# Nanobody mutations against an Acidaminococcus HIT domain-containing protein

The target is a HIT domain-containing protein from Acidaminococcus: MYCLFCRFVNRELPCRIVYETDQVLAYQDWNQWAELHIIVFPKAHIGLKDKGTAAYQQAVDAMEAAVPEIEKSCGMAKVFQVIRCEREPHITQNLDHFHYHILGSSDPEAQPPTDL

The starting nanobody, numbered sequentially along its chain: QVQLQESGGGLVQAGGSLRLSCTTSGFTDSTGLISWFRQAPGEEREFVGAISSEFGFTDYADSVEGRFTISRDNAKNTFYLQMNSLKTEDTAVYYCARKRIGRPHYARPESYDVWGQGTQVTVSS

Backbone model:
């Protein structure tokens, strides 16, 4: 039960939700790698053990469909990168919950931050 | 522009408690994280814990989890580190720092662009 994303889904912890469907939740991360740093993840806990299952593919399909809608809803005039992660390697807690990072800016002339 | 100032350090017996303060000024944009680090003589700065400036998310190093608590008072622009059940191994200079945009690893000191000057905590046996 120590999955941060599942706790966001269950409203056990607050976050700034920017997009939500029955299948996915997306929030603005406070550990910003860019002006706009959105984490999107399936509401079902999908981890490495689920690779190759129908549930995994359904999650991928839902996430891919959400990316352009999130970019639009956040006013992301410049998209630097979409990073598709199975685990989160950049924090002290390893999260085994499939997610994407969507990195961008509201300024169409912005350049990506150093060390992306 | 952004400034951080620690206070509240001192001498305390093992098993005791101490609360450090980090007063912030000059924030022009919301930053995601303020963190505490510590440095013992001859060692590198070690991550202690982080708090988000907006939503109260916290994370702690394993060595202090369950004993230390980070909190904030937005009305006073102040973050706190409550240290309980102190051990001699907690002796260090404690720093607060602001996370820069662009650096993903918030437990690494190089991800921080503004540092306080530090406050000494000494835990005697």
């Amino acid at each position: 039960m120590y999955c941060l994303f599942c706790r966001f889904v269950n409203r056990e912890l607050p976050c700034r939700i920017v997009y939500e469907t029955d299948q996915v939740l997306a929030y603005q991360d406070w550990n910003q790698w860019a002006e706009l740093h959105i984490i999107v993840f399936p509401k079902a806990h999908i981890g490495l053990k689920d690779k190759g299952t129908a549930a995994y593919q359904q999650a991928v399909d839902a996430m891919e469909a959400a990316v352009p809608e999130i970019e639009k809803s956040c006013g992301m005039a410049k998209v630097f990168q979409v990073i598709r992660c199975e685990r989160e390697p950049h924090i002290t807690q390893n999260l085994d919950h499939f997610h994407y990072h969507i990195l961008g800016s509201s300024d169409p002339e912005a350049q990506p931050p150093t060390d992306l | 522009q952004v400034q951080l100032q620690e206070s509240g350090g001192g001498l305390v017996q093992a098993g005791g408690s101490l609360r450090l303060s980090c007063t912030t000024s000059g924030f022009t944009d919301s930053t995601g994280l303020i963190s505490w680090f510590r440095q013992a003589p001859g060692e590198e700065r070690e991550f202690v814990g982080a708090i988000s400036s907006e939503f109260g998310f916290t994370d702690y190093a394993d060595s202090v989890e369950g004993r230390f608590t980070i909190s904030r008072d937005n009305a006073k622009n102040t973050f706190y580190l409550q240290m309980n059940s102190l051990k001699t191994e907690d002796t260090a200079v404690y720093y607060c720092a602001r996370k820069r945009i662009g650096r993903p690893h918030y437990a690494r000191p190089e991800s921080y662009d503004v540092w306080g000057q530090g406050t000494q905590v000494t835990v005697s046996s």

None of these binders has been made or assayed, so every structure and outcome is a prediction.

## S30M

The S30M mutant comes out about level with the starting design in the prediction. Neither serine nor the longer, hydrophobic methionine keeps a lasting contact with the target from this CDR1 position. S30 stays.

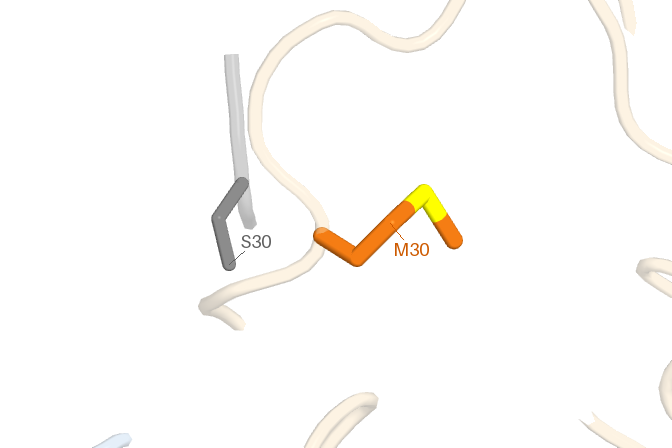
S30M, with the old side chain in gray and the new in orange; target residues, blue in these close-ups, are too distant to appear here. Here and below, any dashes link polar atoms that lie close in one sampled model; the description keeps to bonds found in a majority of the models.

## R103S

R103S, in CDR3, outperforms the starting design in silico. The arginine lies against the target's D115 and forms a salt bridge with it, whereas the serine engages D115 through a backbone hydrogen bond. Giving up a charge pair may pay off because a short side chain lets the loop settle closer to the target. This mutant becomes the best design so far.

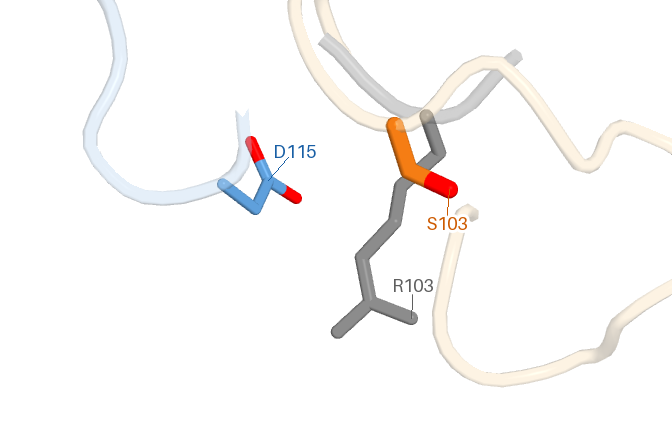
R103S beside the target's D115.

## G102K

With G102K, the nanobody comes out far behind the best design so far in the prediction. G102, in CDR3, shares a backbone-to-backbone hydrogen bond with the target's Q32, while the lysine mutant cannot be placed reliably on the target. Glycine fits tight spaces and backbone angles that other residues tolerate poorly, and either property could matter here. G102 is retained.

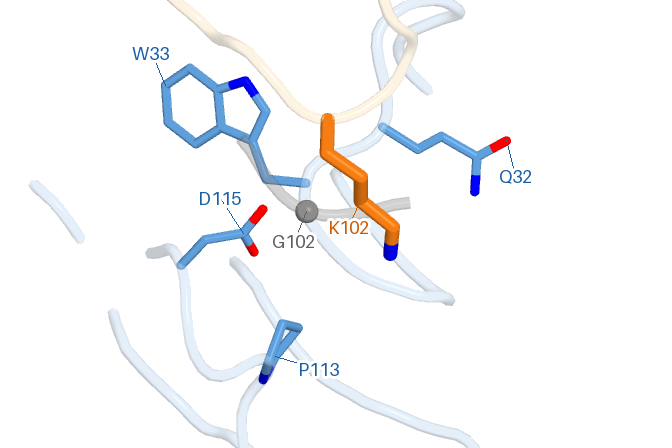
G102K with the target's Q32, W33, P113 and D115.

## G56I

G56I in CDR2 roughly ties with the best design so far in silico. Glycine only grazes the target's L13, whereas isoleucine rests against its F8, P14 and W30. That hydrophobic patch suits isoleucine, but the cost of replacing a loop glycine may cancel the benefit. More contact does not guarantee a better design, and the mutation is dropped.

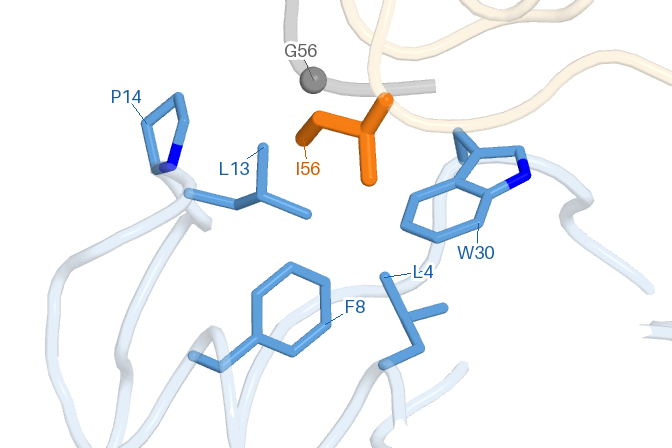
G56I among the target's L4, F8, L13, P14 and W30.

## S30A

The prediction puts S30A on a par with the best design so far. In these models, serine and alanine both just brush the target's R16, so the serine hydroxyl seems to contribute little at this stage. S30 is again left in place.

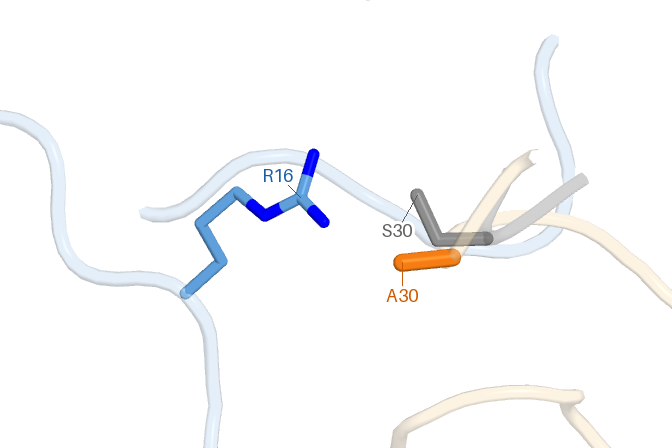
S30A near the target's R16.

## A107D

A107D comes out ahead in the prediction and joins R103S in the best design so far. Neither alanine nor aspartate at this CDR3 position touches the target consistently, so direct contacts do not explain the gain. An effect on the loop's shape or charge balance is possible.

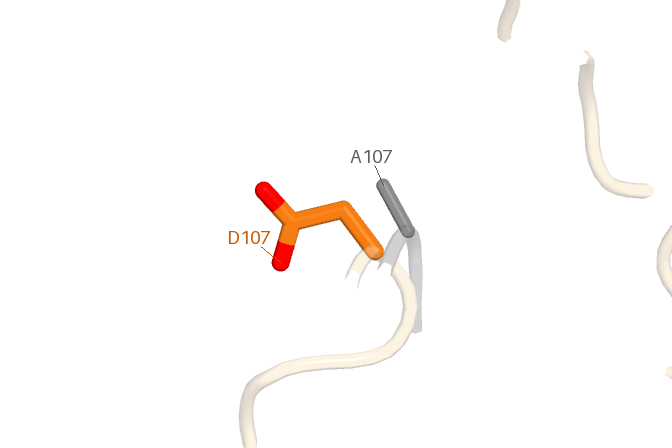
A107D, with no target residue near enough to draw.

## S103G

The S103G mutant underperforms the best design so far by a wide margin in silico. With serine there is a backbone hydrogen bond to the target's D115; with glycine, no dependable model of the complex emerges. Glycine could in principle make the same bond, so its extra flexibility is a plausible culprit, especially next to the binder's G102. Serine stays.

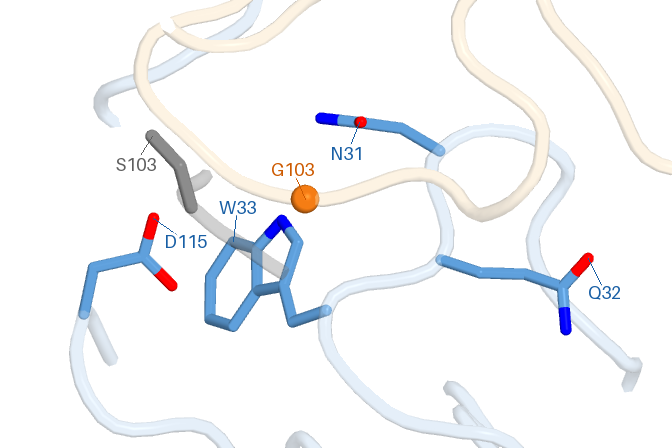
S103G laid onto the earlier design's pose, with the target's N31, Q32, W33 and D115.

## E54Y

E54Y, in CDR2, comes out behind the best design so far in the prediction. Glutamate forms a salt bridge with the target's R16. Tyrosine still leans on that arginine but offers no negative charge, and the binder's neighboring F55 loses its contact with the target's C15. Both losses probably contribute, and E54 is kept.

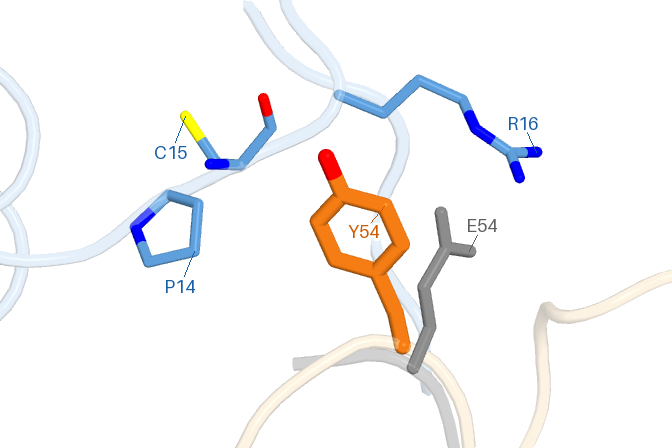
E54Y with the target's P14, C15 and R16.

## D59N

In silico, D59N outperforms the best design so far and is carried forward. This CDR2 aspartate hydrogen-bonds to the target's T92 in the starting design, but by now it has no persistent partner on the target, and neither does asparagine. The mutation removes a charge while preserving size, though the contacts do not reveal why that helps.

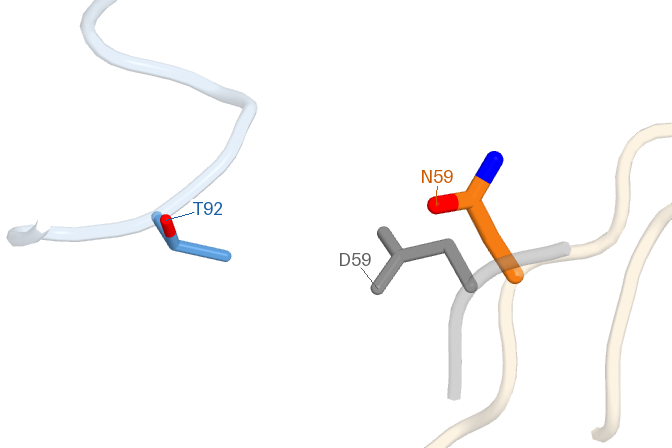
D59N and the target's T92.

## F55I

F55I comes out far behind the best design so far in the prediction. The CDR2 phenylalanine spreads across the target's P14, C15 and R16. Isoleucine keeps P14 and reaches the target's W30 but gives up C15 and R16, while the binder's F57 picks up the target's L4. The new contacts apparently cannot replace what the broad, flat ring provides, so F55 remains.

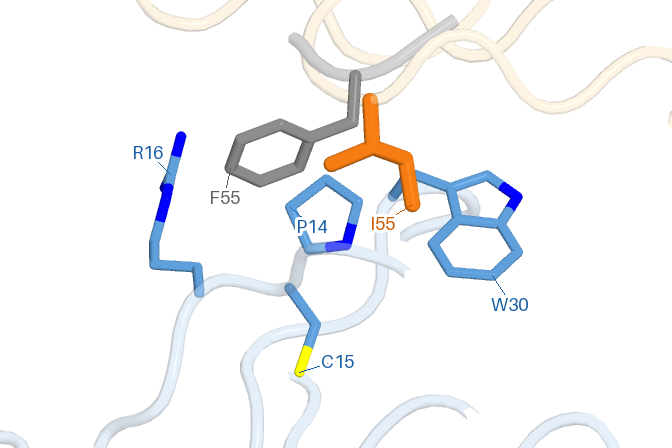
F55I with the target's P14, C15, R16 and W30.

## G102W

The G102W mutant heavily underperforms the best design so far in silico and is set aside. Where glycine pairs its backbone with that of the target's Q32, tryptophan leaves the nanobody without a convincing placement. A charged chain and an aromatic ring fare alike here, suggesting a problem of space or backbone geometry.

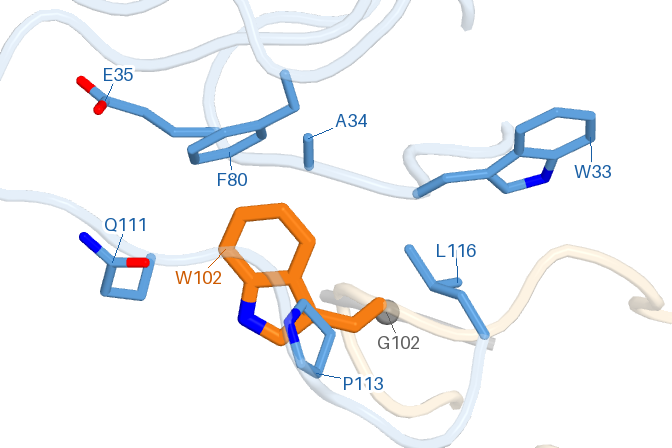
G102W with target residues including W33, A34, E35, F80 and P113.

## S52D

S52D underperforms the best design so far in silico. Both serine and aspartate at this CDR2 position sit against the target's W30, but in the mutant the binder's I101 no longer touches the target's Q32. A carboxylate is costly to shield from water beside an aromatic ring, and accommodating it may shift the interface. S52 is retained.

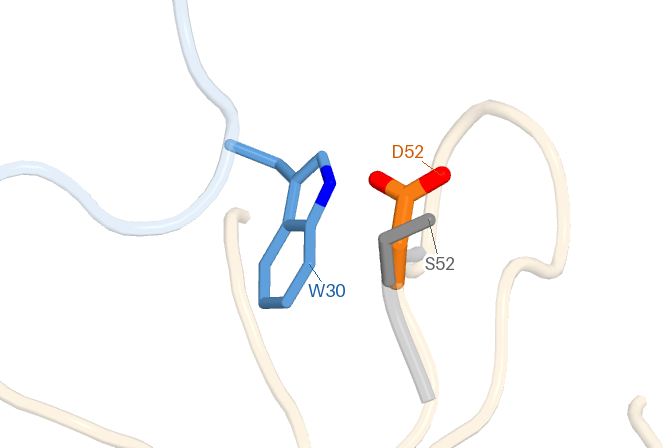
S52D beside the target's W30.

## F55L

In the prediction, F55L comes out a long way behind the best design so far and is discarded. Of phenylalanine's target partners, P14, C15 and R16, leucine holds only C15, while adding W30. The binder's L33 also loses touch with the target's N31. Since both aliphatic replacements do poorly, ring shape probably matters beyond hydrophobicity alone.

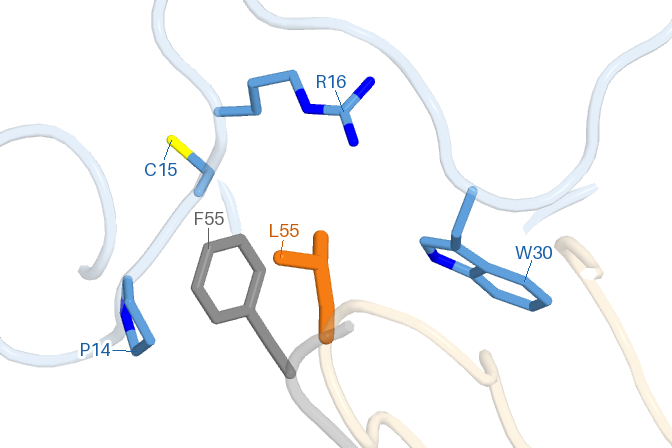
F55L with the target's P14, C15, R16 and W30.

## S53I

S53I outperforms the best design so far in silico and is adopted. Neither side chain makes a sustained contact with the target, which leaves the gain unexplained. The branched isoleucine might steady CDR2 between S52 and E54, both of which do meet the target.

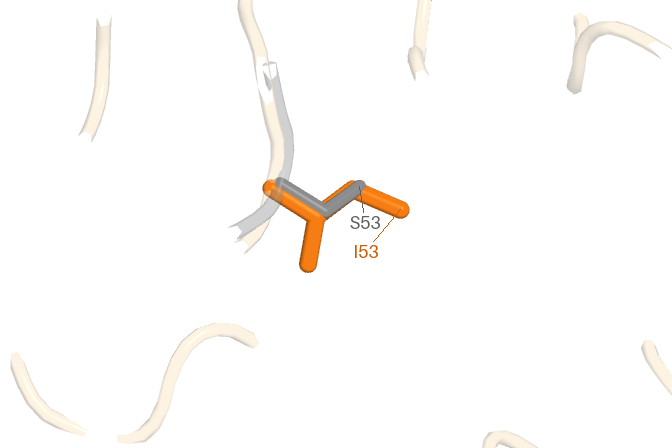
S53I, with no target residue close enough to show.

## E54K

E54K comes out far behind the best design so far in the prediction. Glutamate pairs with the target's R16, whereas the lysine mutant has no trustworthy modelled position on the target. Reversing the charge likely turns attraction into repulsion, which fits the smaller setback with neutral tyrosine. E54 stays.

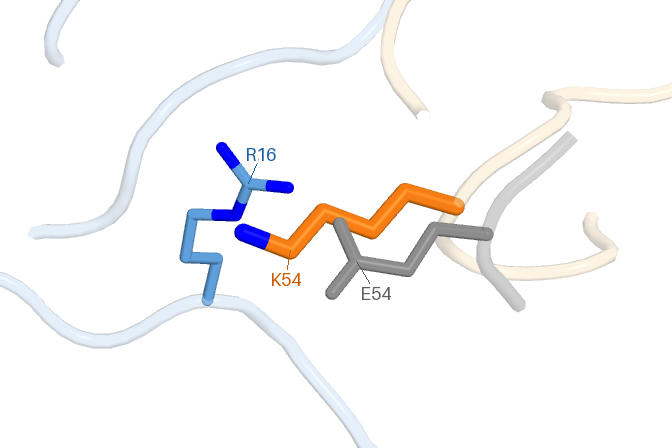
E54K laid onto the earlier design's pose, with the target's R16.

## S53I+D59N+R103S+A107D

The best design overall carries S53I+D59N+R103S+A107D. It comes out far ahead of the start in the prediction, and its interface is modelled with confidence.

Its sequence is: QVQLQESGGGLVQAGGSLRLSCTTSGFTDSTGLISWFRQAPGEEREFVGAISIEFGFTNYADSVEGRFTISRDNAKNTFYLQMNSLKTEDTAVYYCARKRIGSPHYDRPESYDVWGQGTQVTVSS

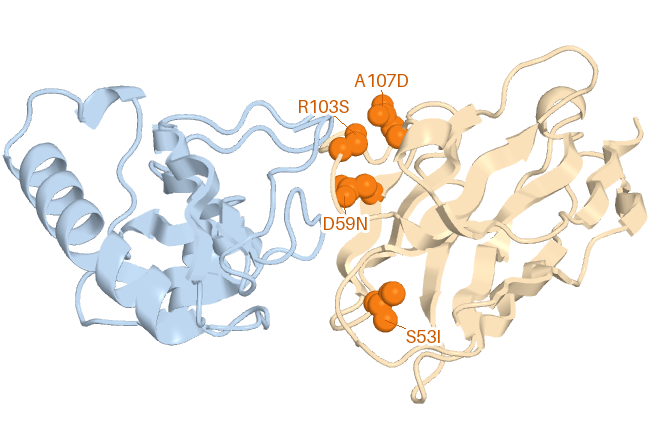
The whole final complex, with the target in pale blue, the binder in pale orange and side chains that differ from the start as orange spheres.

## What this target wants from a binder

In CDR2, the predictions favor a negative charge at position 54, facing the target's R16, and phenylalanine at 55, covering its P14, C15 and R16. Small, neutral S52 is preferred over aspartate beside the target's W30. In the final model, the binder's F57 covers the hydrophobic patch formed by the target's F8, L13, P14 and W30.

In CDR3, the predictions favor glycine at 102 and serine at 103, which together with P104 make backbone hydrogen bonds to the target's Q32, D115 and N31, respectively. Around them, the binder's K99 hydrogen-bonds to the target's N31, its R100 forms a salt bridge with D115, and its I101 lies against Q32, A34 and E35. From CDR1, L33 meets the target's W30 and N31, while S30 and T31 hydrogen-bond to its R16 and Q32. Of these supporting positions only 30 is varied, and it appears tolerant in the earlier designs.

Away from direct contact, the predictions prefer the binder's I53, N59 and D107, for uncertain reasons. They disfavor bulky side chains at 102, glycine at 103, aspartate at 52, aliphatic substitutes for the ring at 55, and removing or reversing the charge at 54.